User: The target is an EAL domain-containing protein from Bacillales.

Target sequence: MKINQISTMFKYLRYLHNNHNFVIQEFKKSEEFKGLISKQKITTVFQPILSLVENETIGYEILNRPEITSLFPSTEKFYDYVGQSDNVFMVEAFLRNLSLERYSEQLEHSQEFKNRLVFLNIQPQVLTDSAYRSGKTLELLDKYNLSPSQVVLEMTEKEAVIDYNRFEKIIENYRLQGFRVAVDDAGTGYNSLKTLAYLKPEFIKIDKSLIRNINIQPAQQQLVELLVEFALQSKTDVIAEGIETLSELEFIQKLGVHYGQGYALGKPNPLLKNGIVPLTQSPIVTPANLYRAK

Starting minibinder: GVSEEDKFNLRIKLVNIFELAFKRNGLEDSEELREIAAYLLRDDFSFDDFFDWLDDNYGGDEELRFFIIALRRFVDRKLERLRR

Computed backbone of the complex, before any changes:
Amino acid sequence: MKINQISTMFKYLRYLHNNHNFVIQEFKKSEEFKGLISKQKITTVFQPILSLVENETIGYEILNRPEITSLFPSTEKFYDYVGQSDNVFMVEAFLRNLSLERYSEQLEHSQEFKNRLVFLNIQPQVLTDSAYRSGKTLELLDKYNLSPSQVVLEMTEKEAVIDYNRFEKIIENYRLQGFRVAVDDAGTGYNSLKTLAYLKPEFIKIDKSLIRNINIQPAQQQLVELLVEFALQSKTDVIAEGIETLSELEFIQKLGVHYGQGYALGKPNPLLKNGIVPLTQSPIVTPANLYRAK
Amino acid sequence: GVSEEDKFNLRIKLVNIFELAFKRNGLEDSEELREIAAYLLRDDFSFDDFFDWLDDNYGGDEELRFFIIALRRFVDRKLERLRR
């Protein structure tokens, strides 16, 4: 063996050693991720969304929560990893089927829930994909005897801001298929109003960070009031997220918000359950709050 | 109609709205926010002059334009309710 070949061998071994832990960690993370994509590792829960005026459950957000592991210590970390990889279509197909399967199983136990709205989170890559735009979700709904007219597709505001005109056309295609649209995570400041003006979604969901402690936060009260008033003019229904206390609920009702979700109304549950609007001492606000979702 | 105290309270609401909305956009230290807050605190304040000034200086910014439109409607409604 020539001296040059021995030197090259040492350089190669040093390179492998320096990268050893990185490669091993990436391999372990990939293998653990694949192992999480199974029915036994994913809990599906249903969080009720309520009409605050009618005191009735209008539908459910379907939430899929993977098992917590050291490499995926939160649901957020799991979905961040999905979004960074080529696995998004496989994972979305699996989770969407799982969501509708488990929802359909719950309906077998009570017909009371059959016609309620179903809010499904959708990744932007899936929303814009040609196969899904052409009816892949419709085929899945037909399998479970569900109507697209009861399905609300949830997308985040971040995805909408890339190209509003193109996204508007894609959303209209889904509306022609019978779906409704919700823009989630509304509360990134003044650009939420641009989203409302361009997309005119059927629902906007006000982020829990604007709802938390709103009863004692004047700036939050005033910004949410502005958002609600603008949404009403655009015929967009407003859902307040993360309502945890009666004081938050009372203030949200004073602002004229028609819909809500959060622990004060009903926790996420593996079973379909009615939420409850707790009795408050505030007067019932009637004129602006009579309108129901379309 | 509308009392000077009620007008001042509405101006403070606008300061709160701008500060929070800009902070959520990561712009809490911007020169734009400082100029807007300074205008809202002027002794010779008029809502119509303020919104005309906003439109002249910031109406070309597409994101702020929608915010300005929404705020003008918000203020008009608040003033109308206060007139009764």

Reply: All structures and binding outcomes here are predictions, with no experimental measurements behind them.

User: What's the verdict on mutating the binder's isoleucine 17 to glutamate and asparagine 25 to aspartate?

Reply: Unfavourable, with far weaker predicted binding. In the parent, meaning the best design so far, both sit in helix 1: Ile17 rests against the target's Gln222 and Leu223, and Asn25 against its Tyr190. The mutant has no reliable bound structure. Burying negative charge beside these residues is probably costly, though neither mutation can be blamed separately.

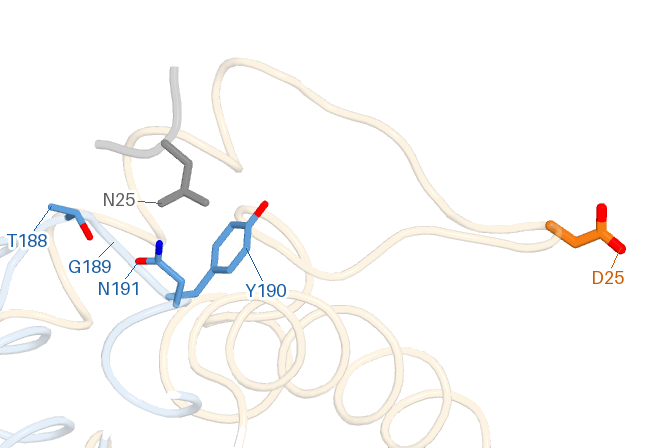
Asparagine 25 to aspartate is overlaid on the parent's pose, with the old side chain gray, the new one orange, and target Thr188, Gly189, Tyr190 and Asn191 blue. Each close-up shows one of several predicted models, with close polar atoms joined by dashes; the text goes by what most predictions agree on, which may be fewer bonds.

User: How would binding shift if the binder took on leucine 20 to alanine?

Reply: It is predicted to weaken sharply. Leu20, in helix 1, nestles against the target's Ala219, Gln220 and Leu223, and with alanine the binder cannot be placed with confidence. A lone methyl group probably leaves much of that patch uncovered.

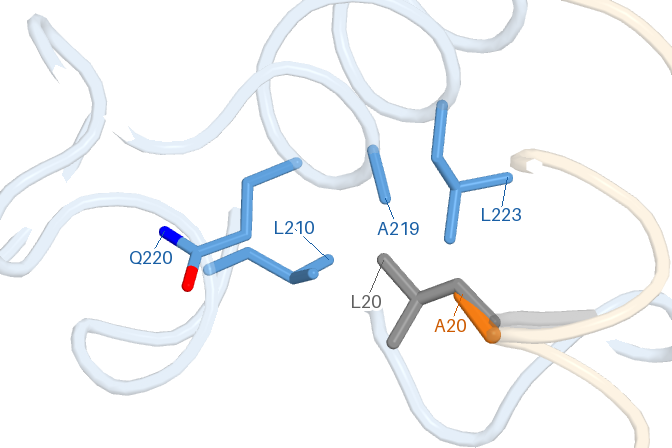
Leucine 20 to alanine is laid onto the parent's pose beside target Leu210, Ala219, Gln220 and Leu223.

User: Does leucine 20 to lysine, with glutamate 62 to aspartate, make the binder stick better?

Reply: No, predicted binding is much worse, and no convincing complex emerges. Lysine brings a charge to Leu20's largely nonpolar site. In helix 4, the parent's Glu62 forms a salt bridge with target Lys194 and a hydrogen bond with target Tyr198, which the shorter aspartate may struggle to reach. Either change could contribute.

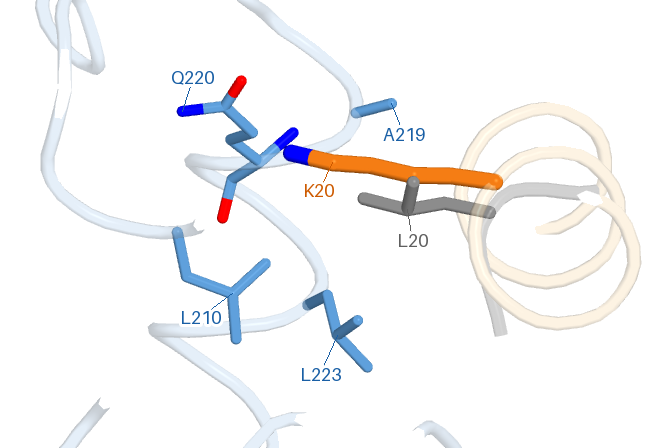
Leucine 20 to lysine is superimposed on the parent's pose near target Ala219, Gln220 and Leu223.

User: Can you tell me whether asparagine 16 to tyrosine plus leucine 64 to methionine improves or worsens binding?

Reply: The pair greatly worsens computed binding. Asn16, in helix 1, touches target Ala219 and hydrogen-bonds to target Gln222, while Leu64, in helix 4, lies against target Tyr190. The mutant's placement is uncertain. A bulky ring might disrupt the hydrogen bond, or flexible methionine might support Tyr190 less well.

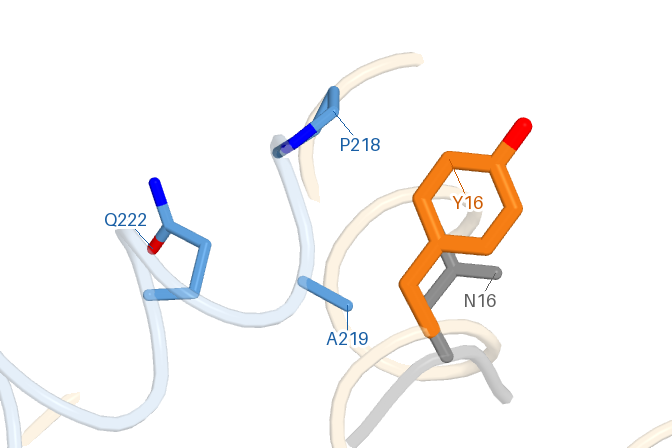
Asparagine 16 to tyrosine is shown with target Pro218, Ala219 and Gln222.

User: Relative to the parent, is the mutant with leucine 27 to proline and alanine 70 to leucine a tighter or a looser binder?

Reply: Far looser, by prediction, with no dependable binding arrangement. The binder's Leu27 sits in a loop and only grazes target Tyr190, while Ala70, in helix 4, meets target Phe230. Leucine may be too large for the alanine's space, and proline may distort the loop, but their effects are not separated.

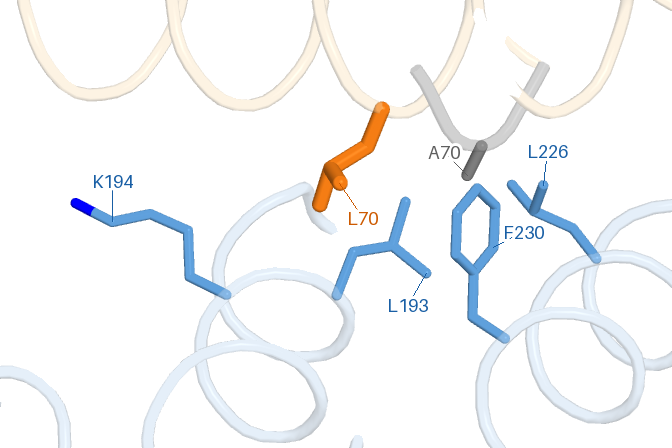
Alanine 70 to leucine appears among target Leu193, Lys194, Leu226 and Phe230.

User: Could phenylalanine 67 to tyrosine and lysine 78 to tyrosine boost the binder's affinity?

Reply: No, they are expected to reduce it severely. In the parent's helix 4, Phe67 fits against the target's Tyr190, Leu193 and Leu226, and Lys78 pairs with its Glu225. The mutant's own contacts cannot be assigned. Plausibly, it suffers from burying a hydroxyl in a hydrophobic patch, from losing the charge pair, or from both.

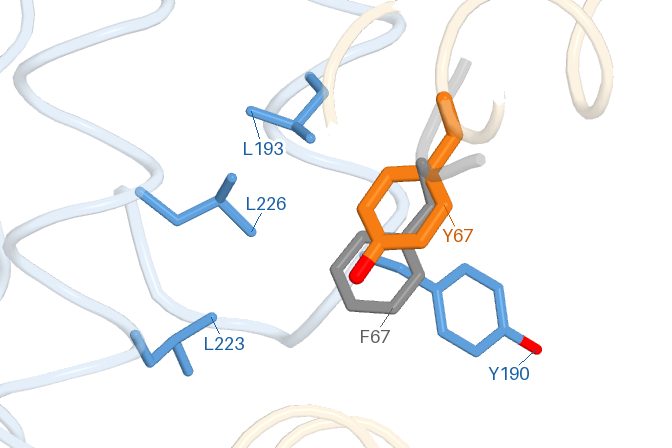
Phenylalanine 67 to tyrosine is overlaid on the parent's pose with target Tyr190, Leu193, Leu223 and Leu226.

User: What's the verdict on arginine 81 to isoleucine?

Reply: Favourable: predicted binding improves, and this mutant becomes the parent. Neither side chain at this helix 4 position makes a lasting contact with the target, so the contacts do not explain the gain.

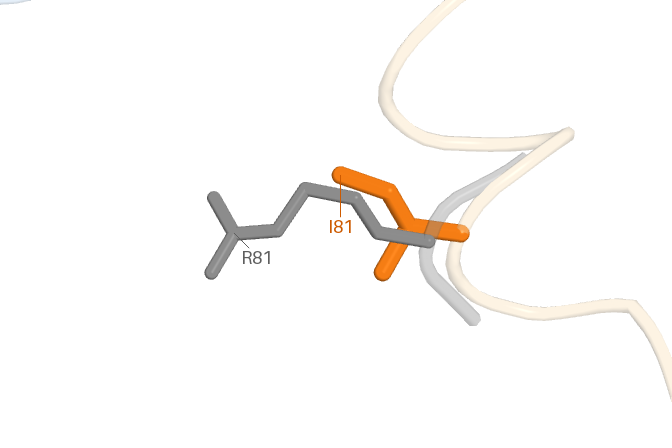
Arginine 81 to isoleucine is shown with no target residue near enough to draw.

User: How would binding shift with phenylalanine 22 to valine and arginine 73 to proline?

Reply: It is predicted to weaken. The binder's Phe22, in helix 1, leans on target Tyr190, which valine hardly reaches. Arg73, in helix 4, hydrogen-bonds to target Gln233, which proline only brushes, and proline may also strain the helix. Hydrogen bonds from binder Asn25 to target Tyr190 and binder Glu62 to target Tyr198 disappear too. New contacts from binder Phe67 to target Gly189 and binder Ala70 to target Leu193 apparently do not compensate.

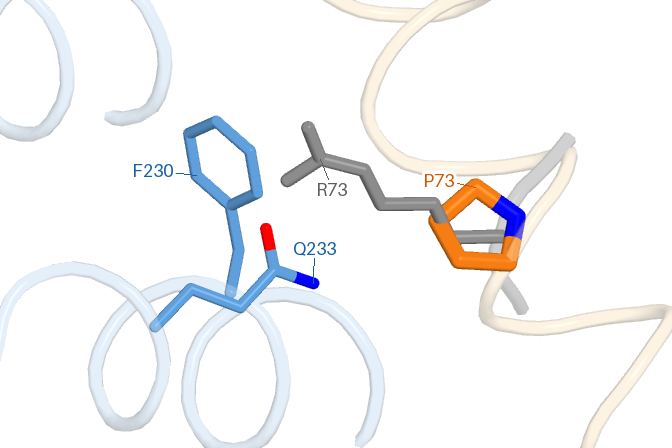
Arginine 73 to proline is drawn beside target Phe230 and Gln233.

User: Does leucine 27 to lysine, with arginine 84 to glutamine, make the binder stick better?

Reply: Yes, modelled binding improves, and both mutations carry forward. Both are in loops. In the current parent Leu27 lies against target Tyr190, whereas lysine only skims it, and position 84 has no persistent target contact before or after. The binder's Asn25 gains a contact with target Gly189 but loses its hydrogen bond to Tyr190. These shifts offer no clear reason for the improvement.

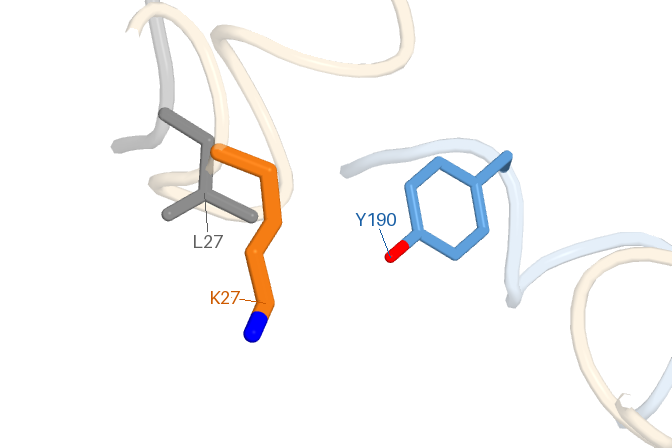
Leucine 27 to lysine is shown next to target Tyr190.

User: Can you tell me whether leucine 20 to glycine plus glutamine 84 to lysine improves or worsens binding?

Reply: The pair worsens predicted binding by a wide margin, leaving no trustworthy complex. Glycine removes the side chain that covers the target's Ala219, Gln220 and Leu223, and it tends to destabilize helices. Since binder Gln84 has no steady partner and alanine at position 20 is damaging by itself, glycine is the likelier cause.

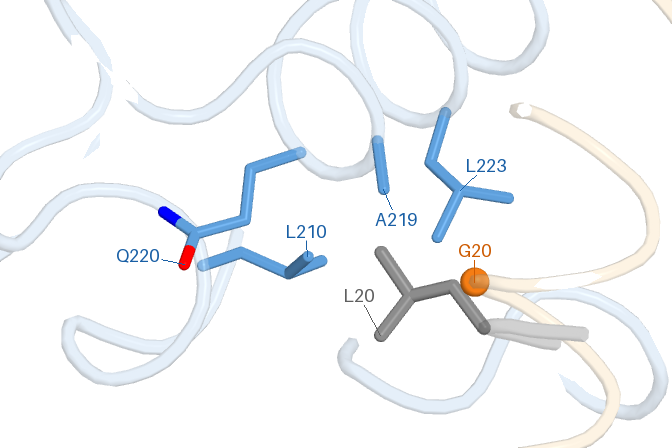
Leucine 20 to glycine appears with target Leu210, Ala219, Gln220 and Leu223.

User: Is the mutant with arginine 24 to glutamine and arginine 77 to lysine tighter or looser than the parent?

Reply: Looser, as computed. From helix 1, Arg24 forms a salt bridge with the target's Asp207, hydrogen-bonds to its Ser209 and Gly187 backbone, and touches its Thr188 and Leu210. Shorter, uncharged glutamine keeps only the Thr188 contact. In helix 4, Lys77 preserves the arginine's salt bridge to target Glu229, which suggests that the loss comes mainly from position 24.

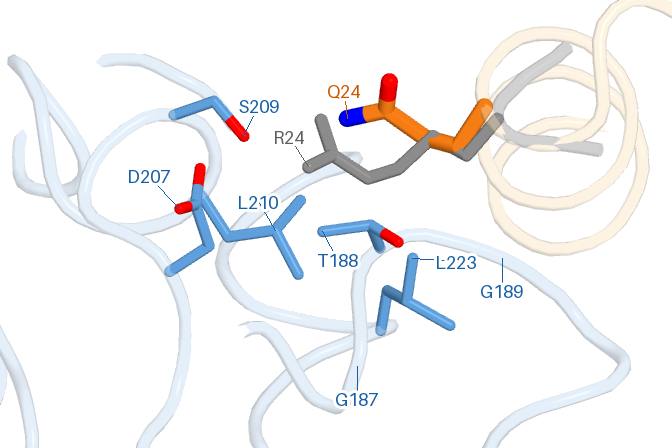
Arginine 24 to glutamine is shown among target Gly187, Thr188, Asp207, Ser209 and Leu210.

User: Could isoleucine 17 to phenylalanine and arginine 73 to isoleucine boost affinity?

Reply: No, expected affinity falls steeply, and the binder finds no well-defined placement. The parent's Ile17 sits against target Gln222, where an aromatic ring may be too bulky. Isoleucine also cannot reproduce the hydrogen bond from binder Arg73 to target Gln233. Both could matter.

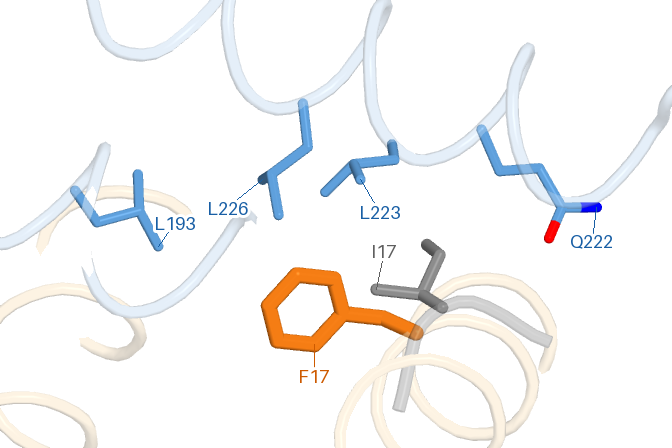
Isoleucine 17 to phenylalanine is drawn with target Leu193, Gln222, Leu223 and Leu226.

User: What's the verdict on leucine 20 to glutamate with lysine 78 to asparagine?

Reply: Unfavourable, with weaker predicted binding. Glu20 retains leucine's contacts with the target's Ala219, Gln220 and Leu223, and binder Arg24 gains a hydrogen bond to the backbone of target Ser209. Asn78, however, loses the salt bridge to target Glu225 and scarcely meets it. Glutamate's methylene groups may partly stand in for leucine, though the contacts do not show why this mutant suffers less than the one carrying lysine at position 20.

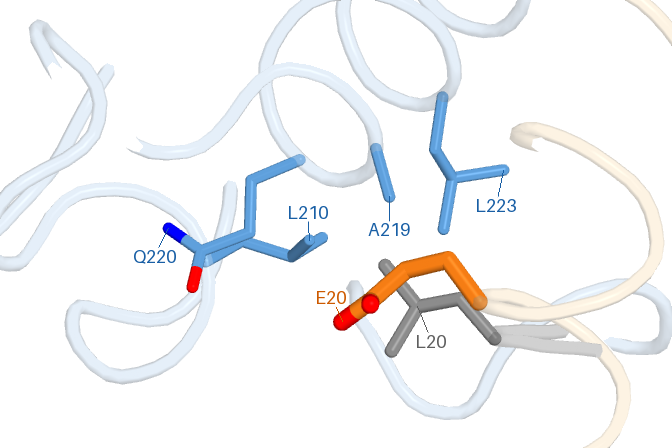
Leucine 20 to glutamate is shown against target Ala219, Gln220 and Leu223.

User: How would binding shift with lysine 78 to valine alone?

Reply: It is predicted to weaken drastically, with no credible bound structure. Valine cannot replace lysine's salt bridge to target Glu225. Yet the asparagine mutant also lacks that bridge and still docks, so something more, perhaps valine's poor fit to a helix, may add to the damage.

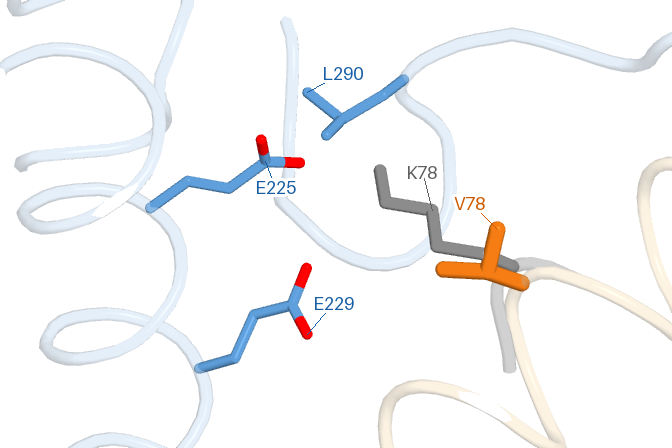
Lysine 78 to valine is laid onto the parent's pose near target Glu225, Glu229 and Leu290.

User: Does leucine 71 to tryptophan make the binder stick better?

Reply: No, computed binding becomes far worse. Leu71, in helix 4, makes a hydrophobic contact with target Leu226, and the mutant cannot be positioned reliably. Tryptophan is hydrophobic too, but its large ring system probably crowds the interface.

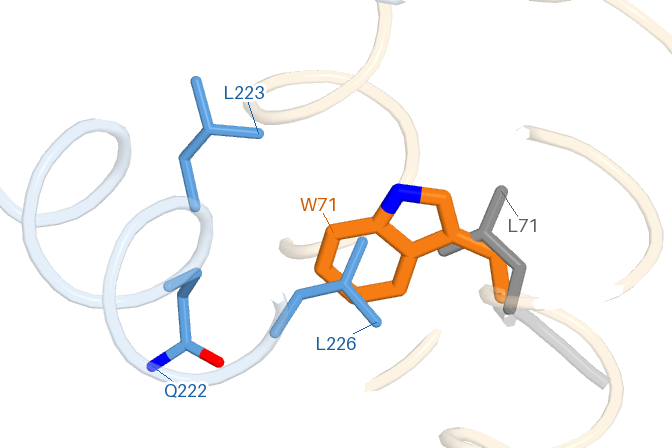
Leucine 71 to tryptophan appears beside target Gln222, Leu223 and Leu226.

User: Can you tell me whether phenylalanine 66 to isoleucine plus lysine 78 to arginine improves or worsens binding?

Reply: The pair improves predicted binding, and both mutations are kept. In helix 4, Ile66 holds on to the target's Leu193 and Lys194 while trading its Ala197 and Tyr198 for Phe230. Arg78 forms salt bridges with both target Glu225 and Glu229, where lysine reaches only Glu225. Binder Asn25 also gains a contact with target Asn191, and binder Glu63 with target Lys194. Arginine's longer, broader charged group plausibly suits the neighbouring glutamates, but neither mutation can be credited alone.

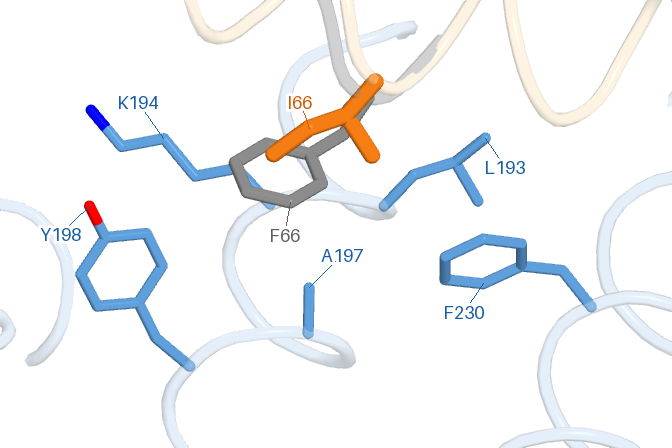
Phenylalanine 66 to isoleucine is shown with target Leu193, Lys194, Ala197, Tyr198 and Phe230.

User: Which design ranks highest overall?

Reply: The top-ranked sequence is: GVSEEDKFNLRIKLVNIFELAFKRNGKEDSEELREIAAYLLRDDFSFDDFFDWLDDNYGGDEELRIFIIALRRFVDRRLEILRQ

It carries leucine 27 to lysine, phenylalanine 66 to isoleucine, lysine 78 to arginine, arginine 81 to isoleucine and arginine 84 to glutamine. It is predicted to bind far better than the starting design, and its interface is modelled with confidence.

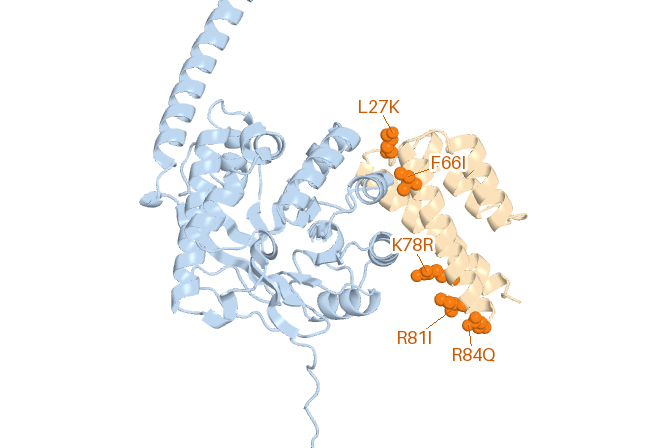
The whole final complex shows the target in pale blue and the binder in pale orange, with side chains that differ from the start as orange spheres.

User: What does this target want from a binder?

Reply: The predictions favour a closely fitted hydrophobic face on helices 1 and 4. On helix 1, that means leucine at position 20 against target Ala219, Gln220 and Leu223, with Ile17 alongside and Phe22 on target Tyr190. On helix 4, the best design uses Ile66, Phe67, a small Ala70 and a medium-sized Leu71 to cover the target's Tyr190, Leu193, Leu226 and Phe230.

Around that face, they favour complementary polar side chains. The binder's Arg24 reaches the target's Gly187 and Ser209, its Glu62 meets Lys194 and Tyr198, and its Asn16 and Arg73 hydrogen-bond to Gln222 and Gln233, respectively. Positive charges at binder positions 77 and 78 face target Glu225 and Glu229.

Single mutations argue most clearly against shrinking binder Leu20, enlarging Leu71 to tryptophan or putting valine at position 78. With less certainty, the paired mutations suggest avoiding charges or extra bulk in the hydrophobic face, proline in helix 4, and shorter replacements for Arg24 and Glu62.